Scientist: The target is an ArsR family transcriptional regulator from Methylobacteriaceae, possibly just one domain of it.

Target sequence: MNDDAALSMLVALAQETRLAVLLTLLRHLPDGVSAGRLAEAVGCAPSTLSFHVQHLAGAGLVRSHRQAQSVVYFAVPDTVGGLTTFLTRECCQGRPESCGLPPVGRMTQGQGCS

Starting minibinder, 71 residues: SFRMARKFFRRLRRNGDLSDRTEKFATAAENDDPAAFDAHLAALENDEDPGFRRIMRPILFALKMLDRRAQ

Here is the predicted structure of the unmutated complex.
């Protein structure tokens, strides 16, 4: 992963609603969350959710699956893991605590970064 | 250098995501002022908005790391 890809992901996560969306989706893996339930869970209007999800999808953090007349969203765990690995390896020299990251891969349960 | 940080804040501004709280970091990056940037980062411990701190602190550290590797 290059610097521009990492930057795009950071931009996508630099908003409270978008972070809440990603964390909610990570908690539900391997299942997805319908657009209606996701909007309710993060406390925003459906059109606002759609706007934020487009930003996350543009960064590769989220994908969608159309199911009849519903849309179901999924976190893309490989993309989140790729960002974490990039930051730990390239920026923290393998010491994530020096970057304010957890010292080991505490995300084994599908939780996002904290 | 604040090359990656400037790109980040310019994208946030274009997206309408740049808040008053992030504006001071954007200003420090545009002025190439690492002392101001670091002072603002330290002040996050006292920020009245824990949600902002939870979200922006890891991102701001990541931006410092990306800019440091470009040296």
């Amino acid at each position: 992963m290059n610097d521009d890809a990492a930057l795009s992901m950071l931009v996508a996560l630099a908003q409270e609603t978008r972070l809440a969306v990603l964390l909610t989706l990570l908690r539900h893996l391997p299942d997805g969350v319908s657009a209606g339930r996701l909007a309710e869970a993060v406390g925003c209007a459906p059109s606002t959710l759609s706007f934020h999800v487009q930003h996350l999808a543009g960064a590769g953090l989220v994908r969608s699956h159309r199911q009849a007349q519903s849309v179901v969203y999924f976190a893309v765990p490989d993309t989140v893991g790729g960002l974490t690995t990039f930051l730990t390896r390239e920026c923290c020299q393998g010491r994530p605590e020096s970057c304010g990251l957890p010292p080991v891969g505490r995300m084994t349960q599908g939780q996002g970064c904290s | 250098s604040f090359r990656m940080a400037r790109k980040f804040f310019r994208r946030l501004r274009r997206n309408g995501d740049l808040s008053d709280r992030t504006e001071k970091f954007a200003t420090a990056a545009e002025n190439d002022d690492p002392a101001a940037f670091d002072a603002h980062l330290a002040a996050l411990e006292n920020d009245e908005d824990p949600g902002f701190r939870r979200i922006m602190r890891p991102i701001l550290f990541a931006l410092k790391m990306l800019d440091r590797r470009a040296q």

Which site does it cover?

Colleague: A mostly helical surface, with target L7, L10, V11, A14, F86 and L87 forming a hydrophobic patch bordered by charged D3, D4, E16, R18 and E90. The binder faces it with helices 1 and 4 and nearby loops. All structures and binding changes here come from a prediction model's assessment of each variant, not from measurement.

Scientist: With the start as our working design, what does M4→F + I55→H + M65→I do?

Colleague: Predicted binding is essentially unchanged, so we don't keep it. Binder F4 adds contact with target A6 and L10, and binder H55 with target Q15. Meanwhile, binder I65 loses target C99, and binder K7 its salt bridge to target D4. Gains and losses may cancel.

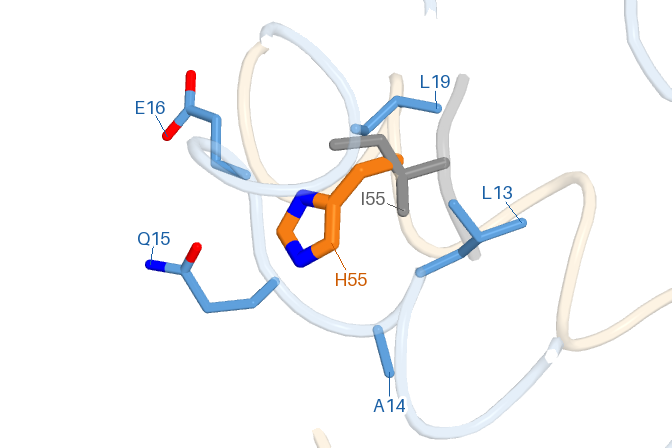
I55→H beside target A14, Q15, E16 and L19, with the old side chain gray, the new one orange and the target blue. These views use one predicted model apiece and draw its polar contacts as dashes; the text follows the consensus of the predictions, so the two can differ.

Scientist: And R69→D?

Colleague: The modelled interaction gets weaker. Binder R69, in the loop after helix 4, forms salt bridges with target D3 and E90. Aspartate only grazes E90, and its negative charge is probably repelled by both.

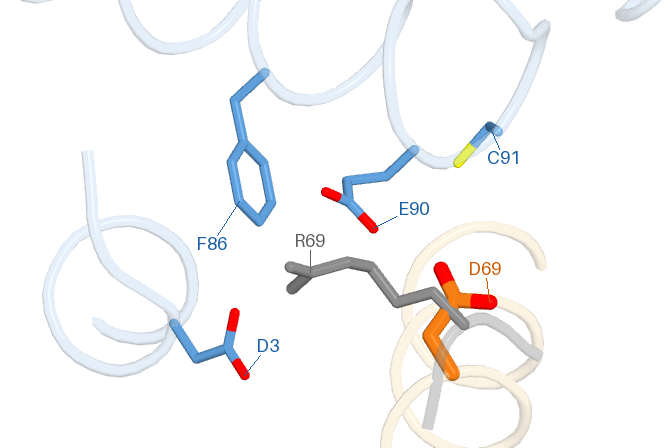
R69→D near target D3 and E90.

Scientist: What about D17→L + M65→I?

Colleague: The modelled interface deteriorates sharply, with no reliable placement of the binder. Leucine cannot reproduce the salt bridge from binder loop residue D17 to target R18. That is the likelier cause, since M65→I also appears in the tolerated first mutant.

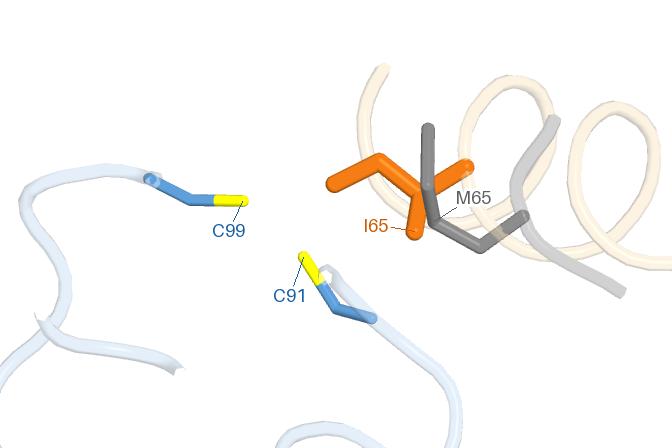
M65→I near target C91 and C99.

Scientist: How does K7→S + L12→F + R69→S fare?

Colleague: Predicted binding is reduced, and the binder's position becomes uncertain. The serines remove charges that pair with target D3, D4 and E90, while phenylalanine adds bulk near target V11 and A14. Any of these could contribute.

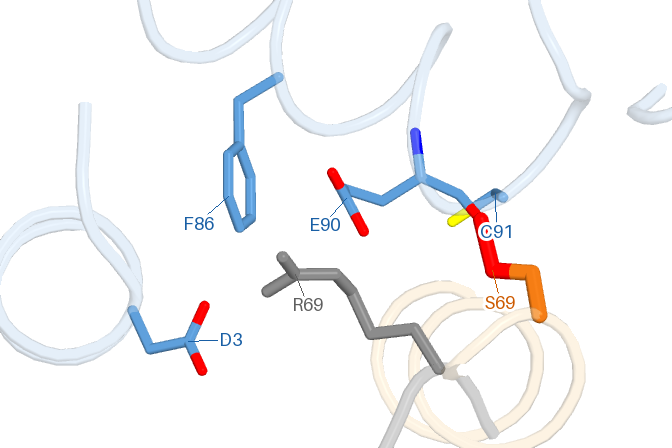
R69→S near target D3 and E90.

Scientist: What happens with N46→Q + A62→I?

Colleague: The modelled interface improves, and this becomes the working design. Binder position 62, in helix 4, still meets target L10 and L87, and isoleucine may fill that hydrophobic space better than alanine. Position 46, in helix 3, makes no consistent target contact, though a contribution can't be excluded.

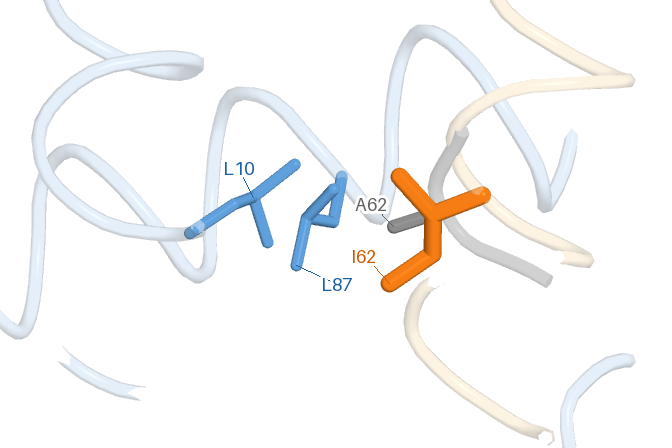
A62→I beside target L10 and L87.

Scientist: And F8→M + L63→Y?

Colleague: That is predicted to be very damaging, leaving no dependable binding arrangement. Binder F8, in helix 1, lies against target L7, L10, V11 and A14, while binder L63 skims L7 and L10. Losing the ring or crowding its neighborhood with tyrosine could disrupt this patch.

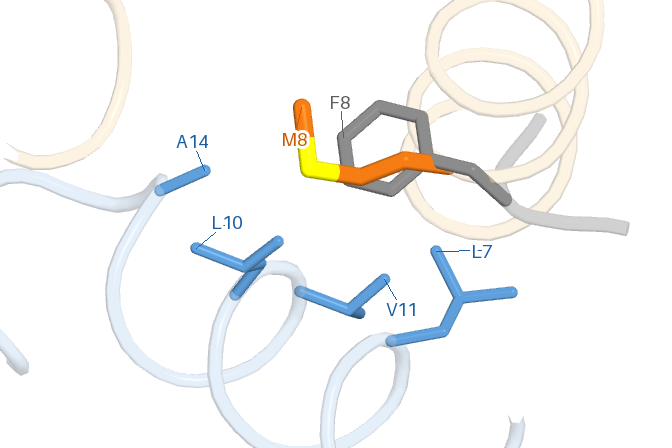
F8→M with target L7, L10, V11 and A14.

Scientist: What does L18→F do?

Colleague: The modelled interaction gets stronger, so we carry it forward. Neither side chain at this binder loop position touches the target consistently, so contacts don't explain the gain.

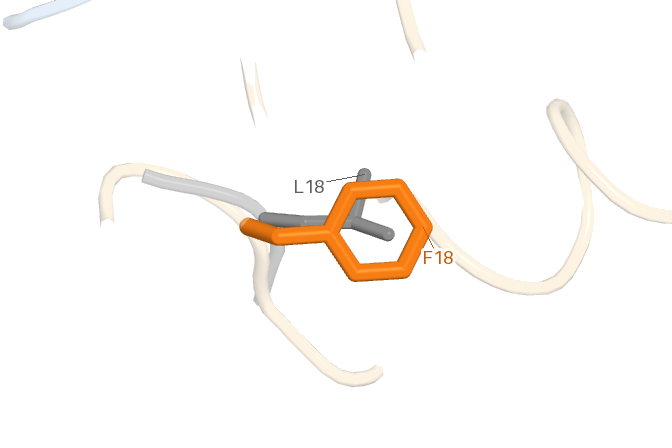
L18→F, with the earlier binder overlaid on the mutant's pose and no target residue near enough to draw.

Scientist: How about M4→L + T22→D + A70→Q?

Colleague: Predicted binding is improved, and these changes join the working design. Binder L4 keeps target D3 but loses L7, and binder positions 22 and 70 have no lasting target contact. Binder L63 and L66 gain target L10 and L87 respectively, although binder R11 loses a salt bridge to target D4. Closer hydrophobic packing may help, but no single change can be credited.

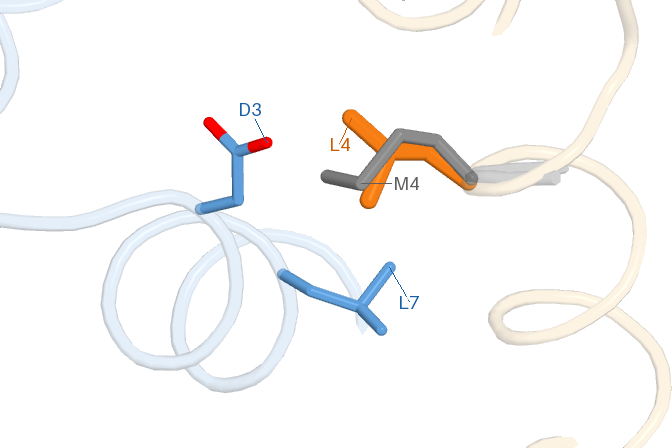
M4→L near target D3 and L7.

Scientist: And I62→T + R69→Q?

Colleague: Predicted binding is greatly reduced. The more polar binder T62 loses target L10 and only brushes L87. Binder Q69 trades the salt bridges with target D3 and E90 for a hydrogen bond to target Q93, apparently poor compensation.

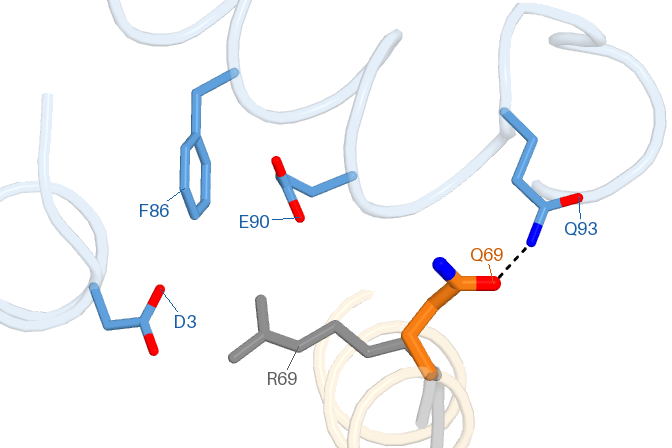
R69→Q with target D3, E90 and Q93.

Scientist: What about F8→L + I62→V?

Colleague: The modelled interaction gets much weaker, and the binder cannot be placed with confidence. Both side chains stay hydrophobic but shrink, possibly leaving the surface around target L10 underfilled.

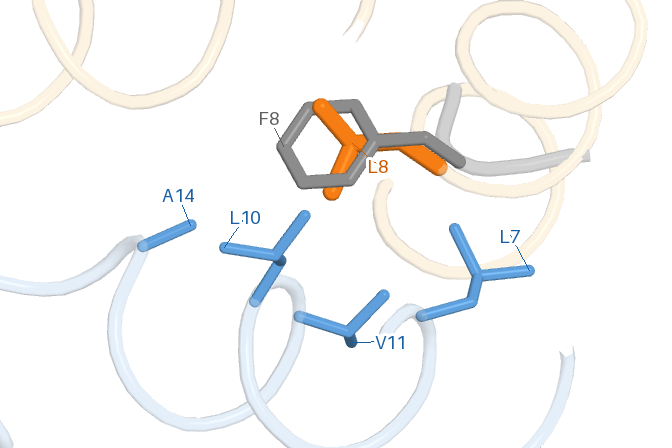
F8→L with target L7, L10, V11 and A14, the mutant overlaid on the earlier design's pose.

Scientist: How does L4→R + K7→I + F8→Y turn out?

Colleague: The modelled interface deteriorates badly. Binder R4 gains a salt bridge to target D3, but binder I7 cannot keep the one to D4, and binder Y8 loses target L7 and A14. The new charge pair doesn't seem to offset the lost packing.

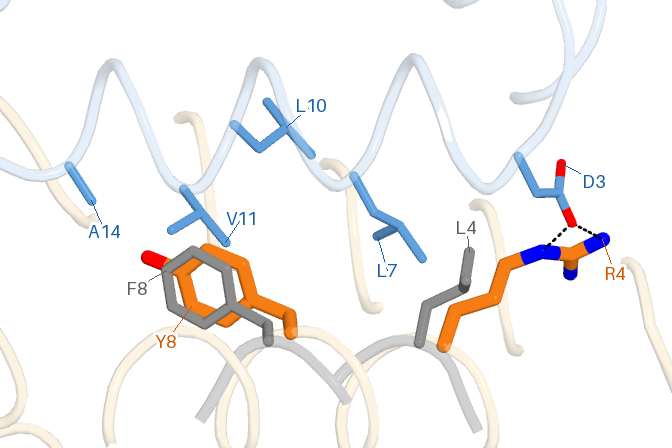
F8→Y and L4→R near target D3, L7, L10, V11 and A14.

Scientist: And F8→Y + R69→Y?

Colleague: It is predicted to be highly damaging, and the binder sits differently. Binder Y8 leaves the hydrophobic patch to touch target L23 and hydrogen-bond with R27. Binder Y69 loses the salt bridges and scarcely reaches target C91.

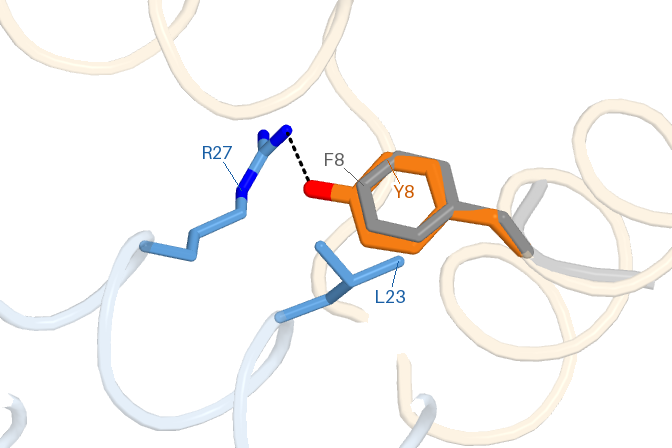
F8→Y with target L23 and R27, the earlier binder overlaid on the mutant's pose.

Scientist: What comes of K7→E + M56→P + L63→F?

Colleague: Predicted binding is much reduced. Binder P56 and F63 touch more of the target than their predecessors, but binder F8 loses target L7. Binder E7 puts a negative charge near target D4, and proline may distort helix 4.

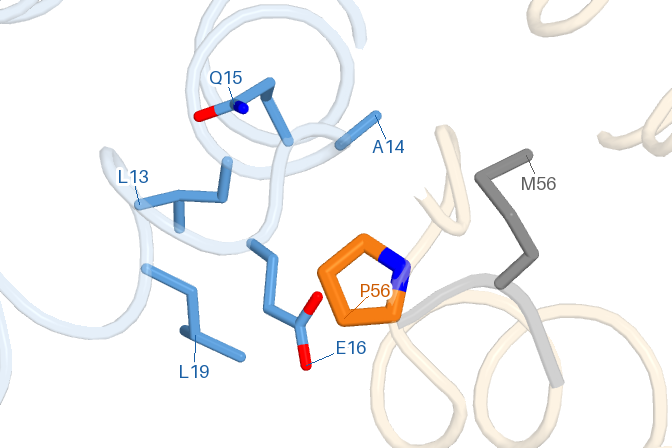
M56→P near target A14, Q15, E16 and L19.

Scientist: What about L4→Y + I62→K?

Colleague: The modelled interaction gets far weaker. Binder Y4 hydrogen-bonds to target D3, and binder K62 to the backbone of target F86 and L87. But position 62 loses target L10, and neighboring binder L63, M65 and L66 shed contacts. A charge probably suits this hydrophobic spot poorly.

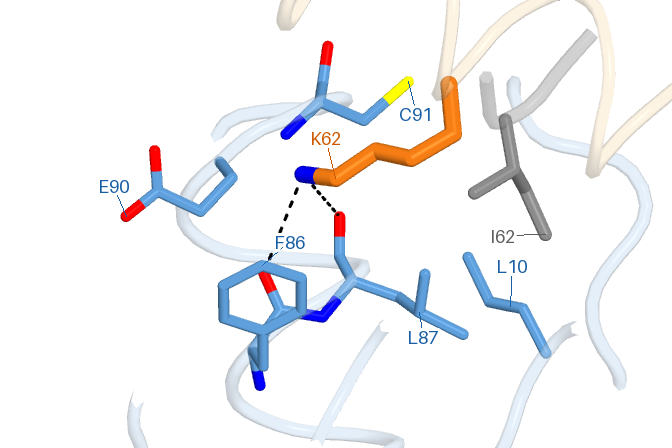
I62→K among target L10, F86 and L87.

Scientist: And R11→Y + D17→E + R54→H?

Colleague: The modelled interface deteriorates severely. Binder E17 keeps the salt bridge to target R18, but binder Y11 loses arginine's hydrogen bond to target S8. Binder position 54 gives up its faint contact with target E16 and L19. Removing arginines near acidic residues may matter, though the causes can't be separated.

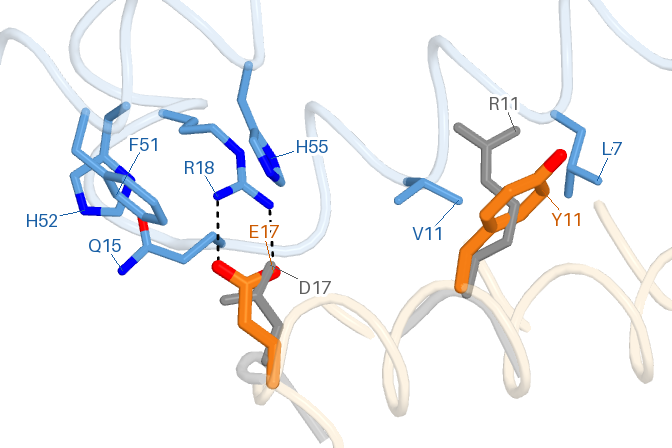
R11→Y and D17→E near target L7, V11 and R18.

Scientist: How does L4→H + F8→M do?

Colleague: Predicted binding falls steeply. Binder H4 adds a hydrogen bond to target D3, but binder M8 misses target A14, and binder L63 and L66 lose target L10 and L87. Flexible methionine may support this packing less well than a ring.

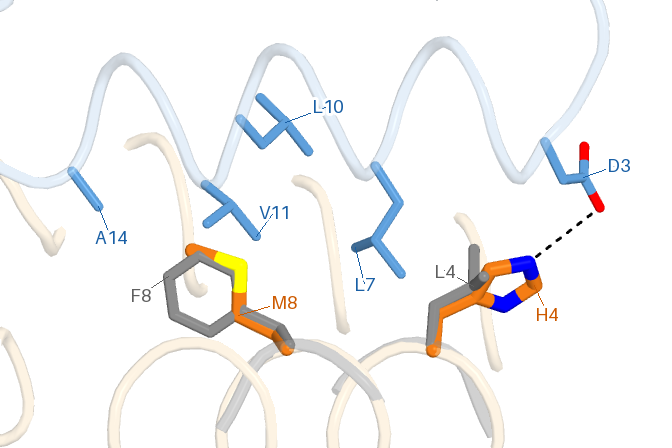
F8→M and L4→H with target D3, L7, L10, V11 and A14.

Scientist: And L4→F + R69→P?

Colleague: The pair is predicted to be strongly damaging. Binder F4 adds contact with target L7, while binder F8 loses it, and binder P69 abandons target D3 and E90. Since F4 appears in the tolerated first mutant, proline is the stronger suspect.

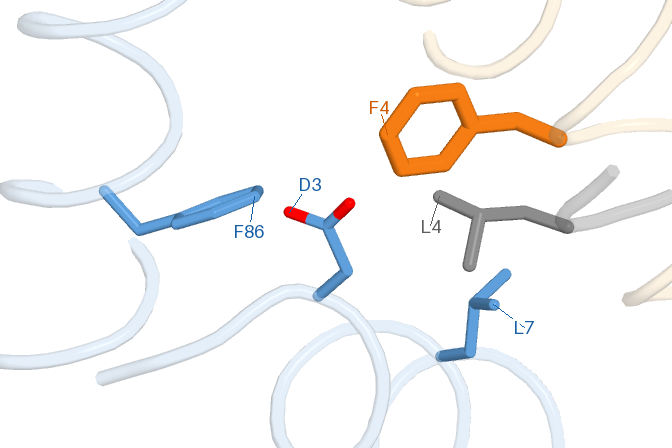
L4→F near target D3, L7 and F86.

Scientist: What about F8→Y alone?

Colleague: The modelled interaction gets weaker. The ring still meets target L7, L10, V11 and A14, though binder M56 loses A14. The only chemical difference is a hydroxyl, which is probably unwelcome on this nonpolar surface.

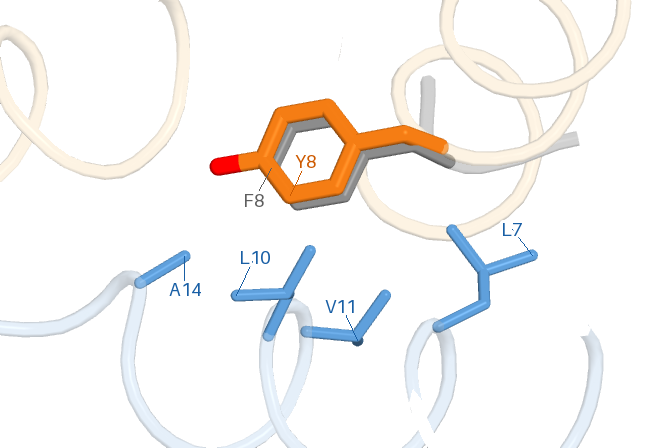
F8→Y against target L7, L10, V11 and A14.

Scientist: And I55→V?

Colleague: It is predicted to be tolerated, without a clear gain, so isoleucine stays. The shorter binder side chain in helix 4 keeps target A14 and E16 and exchanges L19 for Q15, suggesting some latitude here.

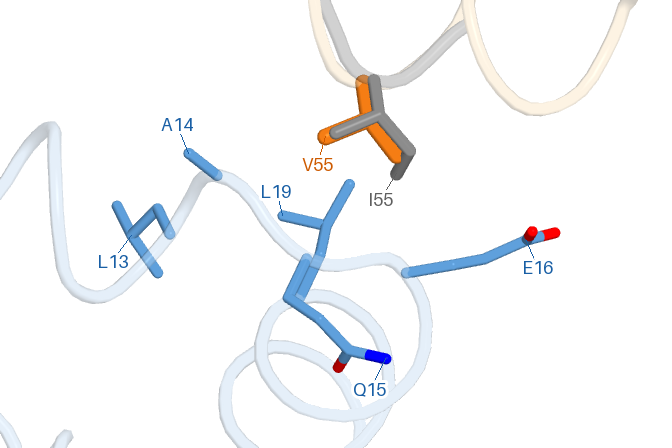
I55→V beside target A14, Q15, E16 and L19.

Scientist: Which design comes out best overall?

Colleague: The one carrying M4→L + L18→F + T22→D + N46→Q + A62→I + A70→Q. Its predicted binding is greatly improved over the start, and its interface is modelled with confidence.

Final sequence: SFRLARKFFRRLRRNGDFSDRDEKFATAAENDDPAAFDAHLAALEQDEDPGFRRIMRPILFILKMLDRRQQ

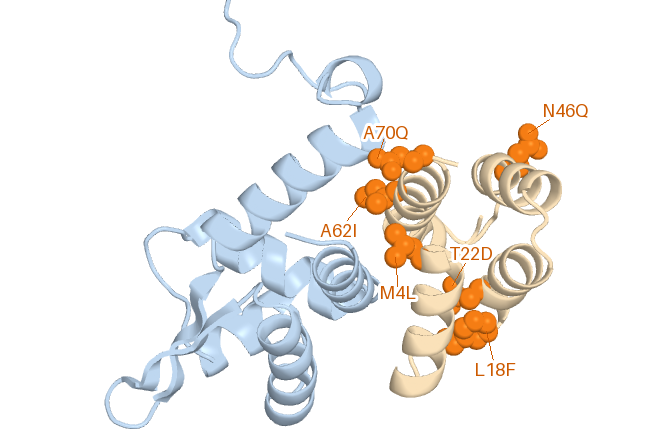
The final complex, with the target pale blue, the binder pale orange and side chains that differ from the start as orange spheres.

Scientist: So what does this target want from a binder?

Colleague: The predictions favor a hydrophobic center ringed by complementary charges. Binder F8 covers target L7, L10, V11 and A14, while binder I59, I62, L63 and L66 extend the nonpolar packing across target L10 and L87. Around them, binder R69 pairs with target D3 and E90, binder K7 with target D4, and binder D17 with target R18, while binder R11 hydrogen-bonds to target S8. Binder position 55 has room for variation, and F18 helps for reasons the contacts don't reveal.

The clearest things to avoid are tyrosine at binder position 8 and aspartate at 69, each predicted to be damaging alone. Combined changes also argue, less firmly, against smaller side chains at 8, polar or charged ones at 62, and removing the charges at 7, 11, 17 or 69.